Minibinder variants against sporulation protein YqfC

The target was sporulation protein YqfC from a Clostridiales bacterium.

Target sequence: MNKKNDLKKDISDAFEIPKEIVLDMPFISLRGNNEAVVENYKGIIEYSSEKIRINTTIGILKFTGSKLAIKCIDLNNIIIIGCISQMEFL

Starting binder: SERRRMIKDAVRLGETILSLAEKLATKIKATGSKKALNKFKNKANLMIMIVGTVAGGDEEIQELRKELKENIEADDLDGSIDVIKKLIKAVEAQ

Modelled complex:
């Protein structure tokens, strides 16, 4: 069973949030301060070694740091690597 | 060097973007999917940003980035893919 899909359903049920809203939201995973996986992004607004801004359904997600780069992309997901010092929604 | 690594990464990401754009263009032509078209534009815009970061001062790359922006605005899928291919080669030559 897909652990990420099960977690999204558990959160939705526990907080009475409609399933469709939760499945449309970005899901962000951090591994330390060196890697961020962003699922369900809408687009990239800014890309540099110091700042990456990502459009999402709940706002612009901004990563600030150094040596930031995109490790991998696919249709709906992006992996950011580098030294992440700050993550914020704008 | 750090610059050589950045260019190598940009070429690798560009090749991935090209592969995704080609698959999306096939789907758009077959189905007319607006969702696939939006994803195509997102991938092409990412290419514009990546090449701007590593080689934005190069005159050829500036011209190709402008052409890609224009092709995206015109929904020109084949033109956009052709420019992405040219951008990969131009970045690789840096």
């Amino acid at each position: 069973m897909n652990k990420k899909n099960d977690l999204k359903k558990d959160i939705s049920d526990a907080f009475e949030i409609p399933k469709e809203i939760v499945l449309d939201m970005p899901f962000i995973s951090l591994r330390g301060n060196n890697e961020a996986v962003v699922e369900n992004y809408k687009g990239i607004i800014e890309y540099s070694s110091e700042k990456i801004r990502i459009n999402t359904t709940i706002g612009i997600l901004k990563f600030t740091g150094s040596k930031l780069a995109i490790k991998c992309i696919d249709l709906n997901n992006i992996i950011i690597i580098g030294c992440i010092s700050q993550m914020e929604f704008l | 060097s750090e610059r050589r690594r950045m260019i190598k990464d940009a070429v690798r990401l560009g090749e991935t973007i090209l592969s995704l754009a080609e698959k999306l263009a096939t789907k758009i032509k077959a189905t007319g999917s607006k969702k696939a078209l939006n994803k195509f534009k997102n991938k092409a815009n990412l290419m514009i940003m990546i090449v701007g970061t590593v080689a934005g001062g190069d005159e050829e790359i500036q011209e190709l980035r402008k052409e890609l922006k224009e092709n995206i605005e015109a929904d020109d899928l084949d033109g956009s893919i052709d420019v992405i291919k040219k951008l990969i080669k131009a970045v690789e030559a840096q």

All structures were modeled, so every binding outcome is a prediction, not a measurement.

Evaluated R12Y+L24F. This variant was predicted to bind far more weakly than the starting design, which remained the running best. On binder helix 1, Arg12 had hydrogen-bonded to the backbone of target Lys71, and Leu24 had rested against target Leu75. The aromatic replacements gave no reliable complex, so their separate effects were unknown.

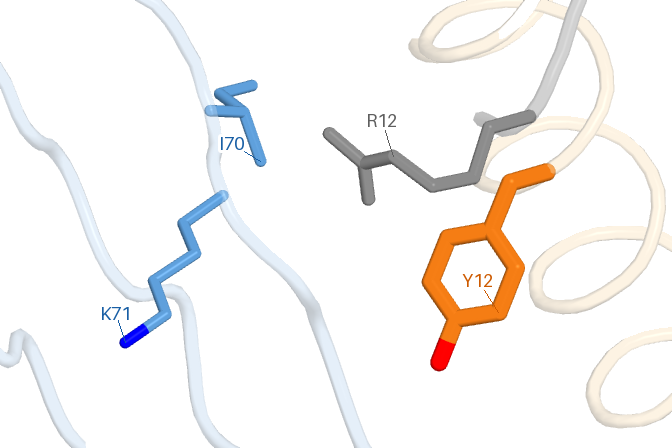
R12Y near target Ile70 and Lys71, with the old side chain gray, the new one orange and target residues blue. Throughout, dashed lines are the polar contacts of just the one model drawn; the description keeps to bonds found in a majority of the models.

In terms of predicted binding, R12A+N42G was a large step backward, and the binder could not be placed with confidence. Alanine could not supply arginine's bond to target Lys71. Asn42, on binder helix 2, had only grazed target Tyr41 through Ile44, but a flexible glycine there may have loosened the helix.

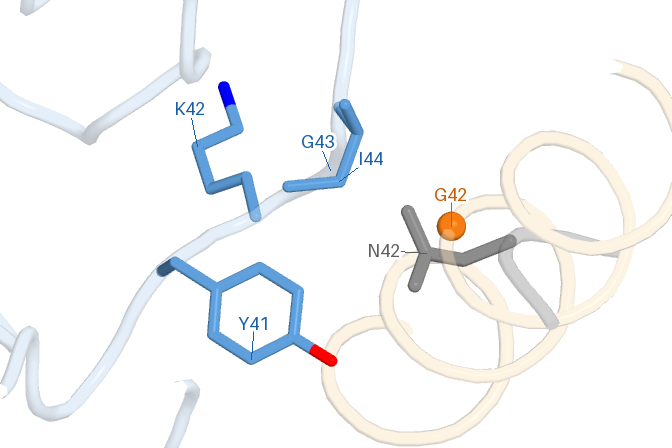
N42G beside target Tyr41, Lys42, Gly43 and Ile44.

Status of L20H+K43P: predicted affinity fell sharply versus the running best. Leu20, on binder helix 1, had covered target Ile73, Asp74 and Leu75. Lys43, on helix 2, had hydrogen-bonded to target Tyr41 and the Leu75 backbone. No dependable pose emerged, perhaps because histidine suited the greasy patch poorly or proline disrupted the helix.

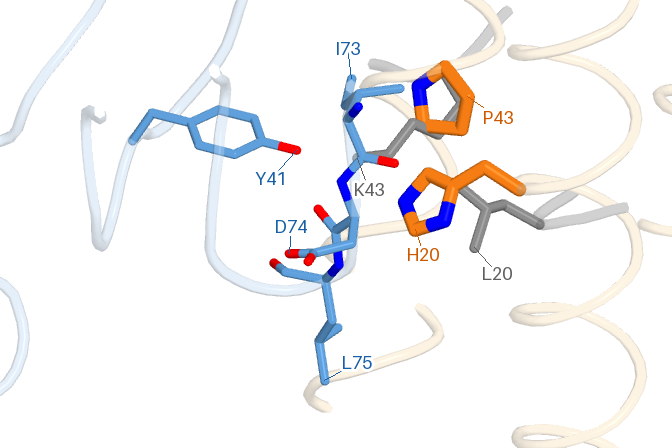
L20H+K43P with target Tyr41, Ile73, Asp74 and Leu75.

Evaluated I48V+E92A. This binder was predicted to bind more strongly and became the running best. Neither position 48 on helix 2 nor position 92 on helix 4 touched the target steadily, before or after. Binder Thr53 gained packing against target Tyr47, suggesting an indirect adjustment that could not be credited to either substitution alone.

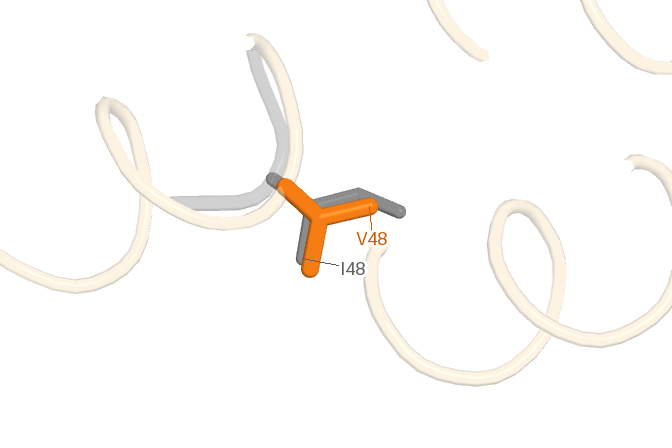
I48V, with no target residue close enough to be drawn.

In modeled binding, S19G+T53A was a step backward from the running best. Position 19 on helix 1 still had no steady contact, and Ala53 on helix 2 met target Tyr47 as threonine had. However, binder Leu46 lost its packing against target Ile70. That loss, or a helix softened by glycine, may have been responsible.

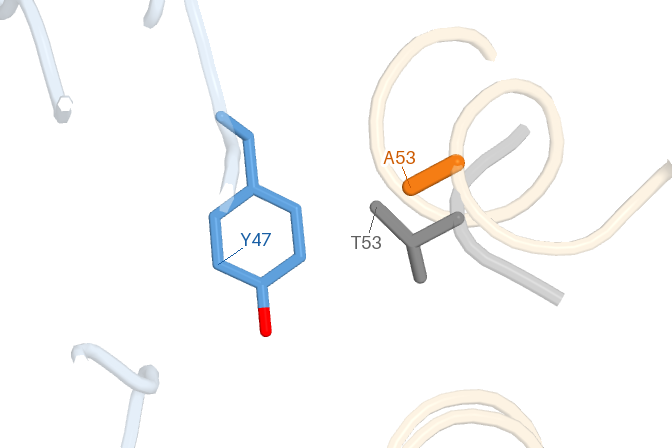
T53A beside target Tyr47.

Status of K43R+I50Q, both on helix 2: predicted affinity diminished. Arginine kept lysine's hydrogen bonds but leaned on target Tyr41 instead of Ile73 and Leu75, while binder Arg12 lost its bond to target Lys71. Gln50 still met target Tyr47, now joined by binder Leu46, though a polar amide may have suited that ring less well than isoleucine.

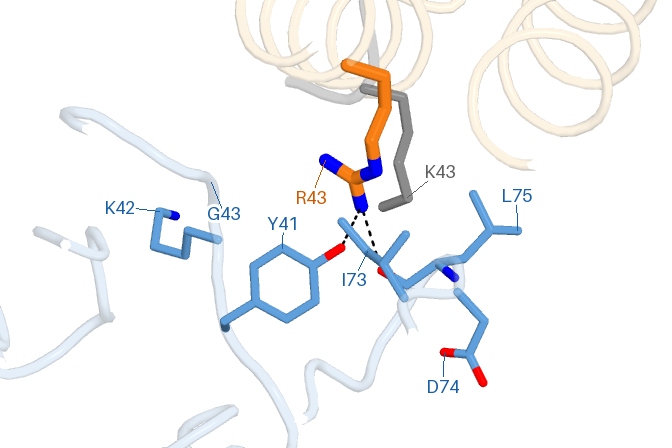
K43R among target Tyr41, Ile73, Leu75 and their neighbors.

Evaluated L24E+K39E. This variant was expected to bind more weakly than the running best. Leu24's packing against target Leu75 dwindled to a glancing contact, and position 39 on helix 2 lost its hydrogen bond to target Asn76. Binder Lys43 also let go of Leu75. The new carboxylates were probably poor neighbors for that nonpolar target side chain.

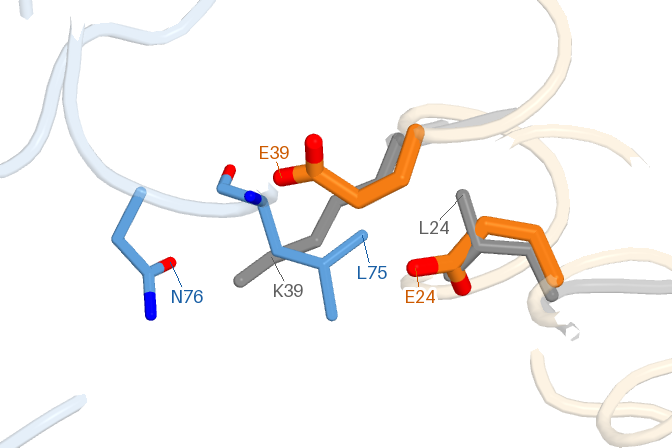
L24E+K39E near target Leu75 and Asn76.

For predicted binding, L13T+L20H was a major step backward. On helix 1, Thr13 contacted target Lys71 where leucine had contacted Ile70, while His20 stayed against target Asp74 and Leu75. Binder Arg12 lost its backbone bond to target Lys71 and lay near that residue's positive charge. Reduced hydrophobic burial and charge repulsion plausibly outweighed new packing of binder Thr16 and Ile17 against target Cys72.

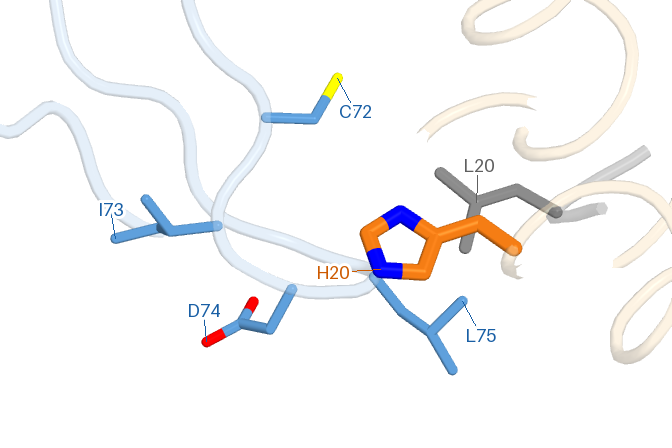
L20H with target Cys72, Ile73, Asp74 and Leu75.

Status of K43R+I50Y: computed affinity dropped steeply, with no trustworthy bound arrangement. Because K43R had done less badly alongside Gln50, the further decline pointed to tyrosine. Its ring may have been too bulky for the space where binder Ile50 had met target Tyr47.

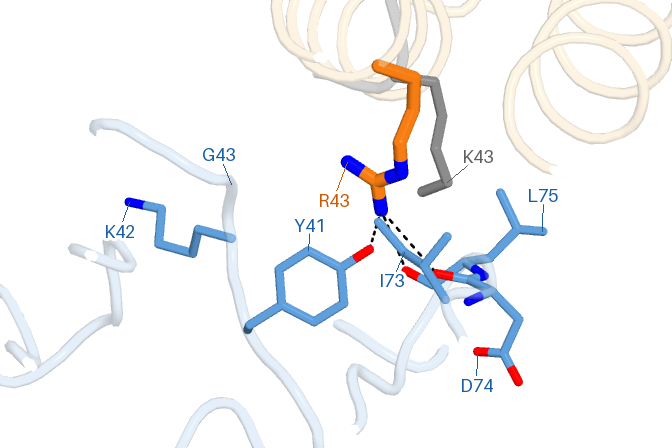
K43R with target Tyr41 through Gly43 and Ile73 through Leu75.

Evaluated L20N+L46V+M49Y+T53W. This binder was predicted to bind far more weakly than the running best, and its pose shifted. Asn20 kept target Leu75 but lost Asp74. On helix 2, Val46 kept target Ile44 but lost Ile70, and Tyr49 covered only target Ile44 and Ile45, where methionine had also reached Glu46 and Tyr47. Trp53 stayed against Tyr47. Shorter side chains combined with rigid rings apparently fitted the target's strands poorly.

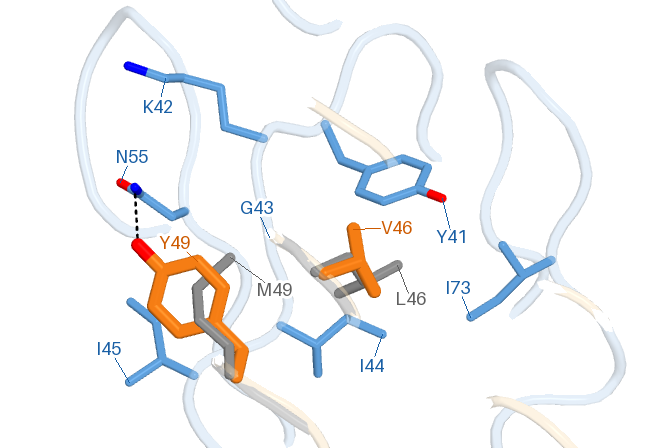
L46V+M49Y near target Tyr41, Ile44, Ile45 and Ile73, with the old binder laid onto the new pose.

In terms of modeled binding, L13K+M49A was a large setback, and no pose could be assigned reliably. Lysine put a charge where leucine had met target Ile70, and alanine removed most of the side chain spanning target Ile44 through Tyr47. Either could have undermined the nonpolar center of the interface.

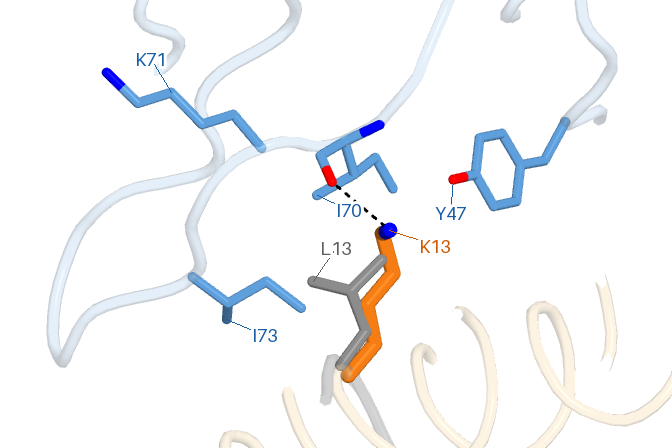
L13K near target Tyr47, Ile70, Lys71 and Ile73.

Status of L46Q+M49W: predicted affinity was greatly diminished. Gln46 left target Ile44 and Ile70 to lie against Gly43 and hydrogen-bond with Tyr41, while Trp49 reached only target Ile44 and Ile45. New hydrogen bonds, from binder Glu2 to target Ser49 and binder Asp9 to target Tyr47, seemed insufficient to replace the lost packing. Glu2 also approached the like charge of target Glu50.

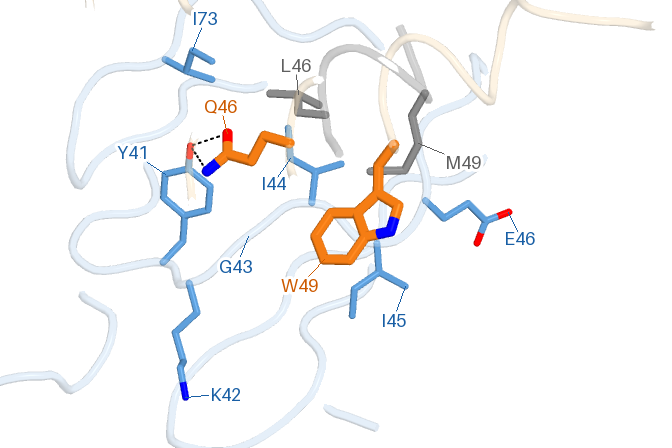
L46Q+M49W along target Tyr41 through Glu46, with Ile73.

Evaluated L20N+L46V. This variant was expected to bind much more weakly and gave no credible complex. The two leucines had covered target Asp74 and Leu75, and Ile44 and Ile70, respectively. The pair was therefore damaging even without aromatics at binder positions 49 and 53, probably through lost nonpolar reach.

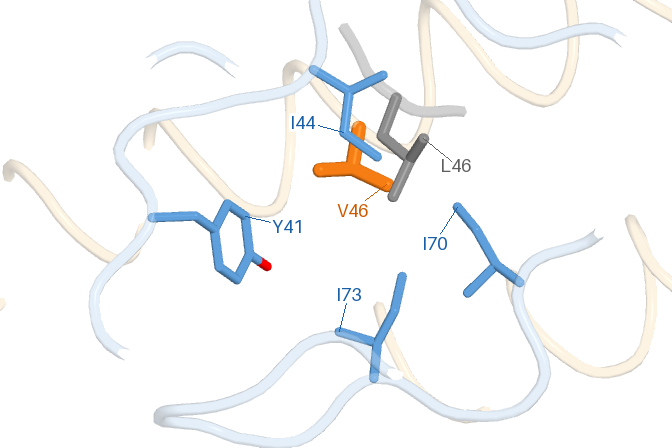
L46V among target Tyr41, Ile44, Ile70 and Ile73.

In computed binding, L24K+T53H fell far behind the running best. A charged residue replaced the leucine against target Leu75, and a ring replaced the threonine against target Tyr47. The binder's placement was too uncertain to show which mattered, although glutamate at position 24 had also accompanied a loss.

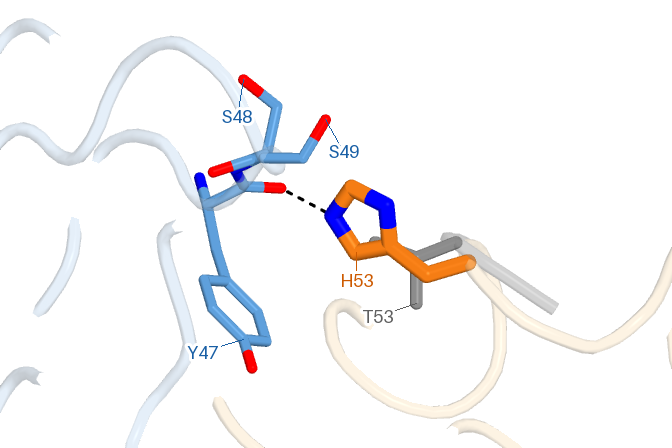
T53H beside target Tyr47, Ser48 and Ser49.

Status of K43V+L46A+M49F+I50V: modeled affinity diminished versus the running best. Val43 lacked lysine's hydrogen bonds and only brushed target Tyr41 and Leu75. Ala46 lost target Ile70, and Phe49 lost target Glu46 and Tyr47, whereas Val50 preserved its contact with Tyr47. Narrower coverage from binder positions 46 and 49 was again a plausible cause.

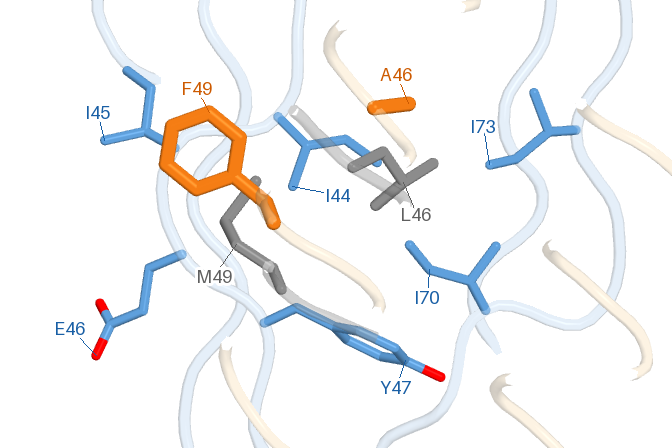
L46A+M49F with target Ile44 through Tyr47, Ile70 and Ile73.

Evaluated A21T+I50V+T53Q+D75E. This binder was predicted to bind more strongly and became the running best. Gln53 hydrogen-bonded to the backbone of target Tyr47 and extended its packing to Ser48. Val50 stayed against Tyr47, which binder Leu46 now touched too. Binder positions 21, on helix 1, and 75, in a loop, had no steady contacts before or after. Glutamine's longer reach may have helped offset the hydrogen bonds that binder Lys39 and Lys43 lost to target Asn76 and Leu75, but its effect was not isolated.

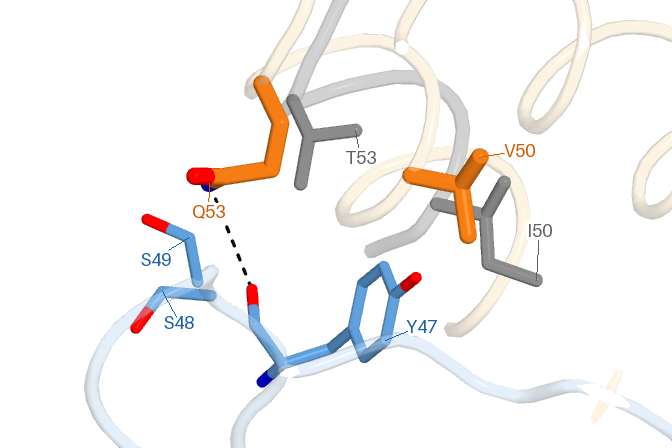
I50V+T53Q beside target Tyr47, Ser48 and Ser49.

In terms of predicted binding, K39R+M49Q was a large step backward. Arg39 hydrogen-bonded to target Asn76 and Gln49 to the backbone of target Ile45, but methionine's broad packing disappeared. Binder Asn42 also lost its backbone bond to target Ile44, and binder Leu46 parted from target Tyr47. Added polar bonds again seemed a poor trade for nonpolar coverage.

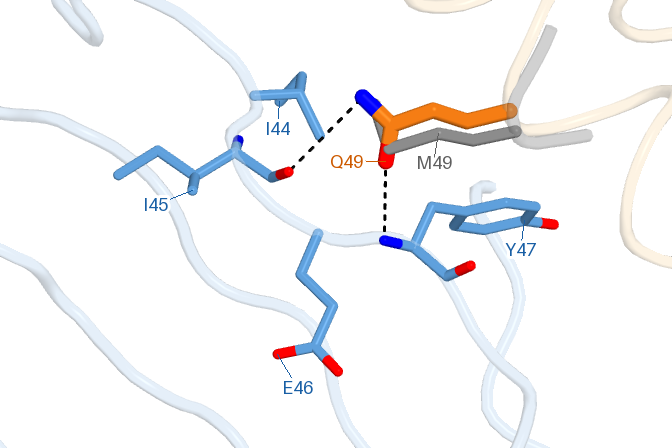
M49Q along target Ile44, Ile45, Glu46 and Tyr47.

Status of T16S+K43L: predicted affinity improved greatly over the running best, and both substitutions were kept. Ser16 on helix 1 only grazed target Ile73, as threonine had. Leu43 gave up lysine's bond to target Tyr41 and touched Tyr41, Ile73 and Leu75 lightly, so the direct contacts did not explain the gain. Elsewhere, binder Leu13 added packing against target Tyr47 and Ile73, and binder Lys39 bonded to the backbone of target Lys42, suggesting that the helices had settled more favorably.

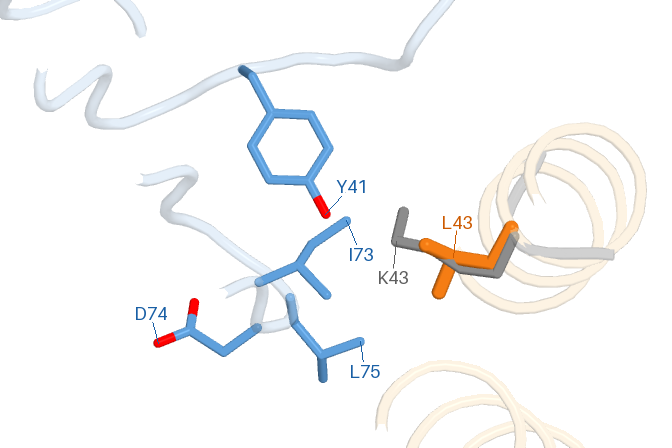
K43L near target Tyr41, Ile73, Asp74 and Leu75.

That variant was the overall best, with predicted binding far stronger than at the start. It carried T16S+A21T+K43L+I48V+I50V+T53Q+D75E+E92A.

Final binder: SERRRMIKDAVRLGESILSLTEKLATKIKATGSKKALNKFKNLANLMVMVVGQVAGGDEEIQELRKELKENIEAEDLDGSIDVIKKLIKAVAAQ

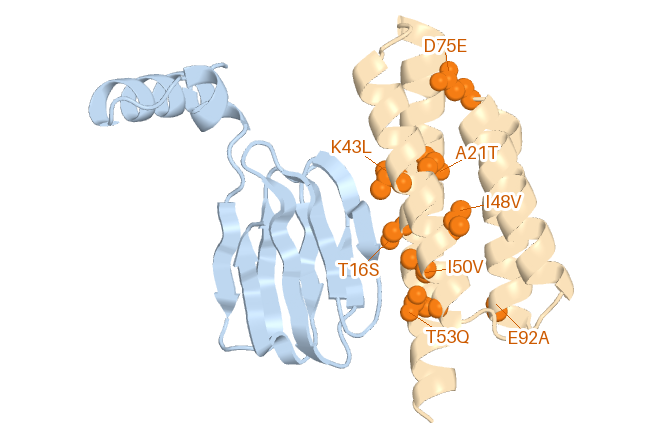
The final complex, with the target pale blue, the binder pale orange and side chains that differ from the start as orange spheres.

The predictions favored a binder that covered the target's strands with nonpolar, nonaromatic side chains. Leu13 met target Tyr47, Ile70 and Ile73, and Leu46 bridged target Ile44, Tyr47 and Ile70. Flexible Met49 lay along target Ile44 through Tyr47, while valine or isoleucine at position 50 rested against Tyr47. Binder Leu20 and Leu24 extended this coverage to the target loop at Leu75.

Polar residues were favored where they reached target backbone: binder Gln53 to Tyr47, Asn42 to Ile44, and Lys39 to Tyr41, Lys42 and Leu75. Position 43 did not need a hydrogen bond and did best as leucine, paired with Ser16. Because substitutions always came in combinations, the cautions were inferences. The models disfavored variants with polar or charged replacements for the interface leucines, shorter side chains at 46, any tested replacement of Met49, aromatic rings at 24, 50 or 53, and glycine or proline introduced into the contacting helices.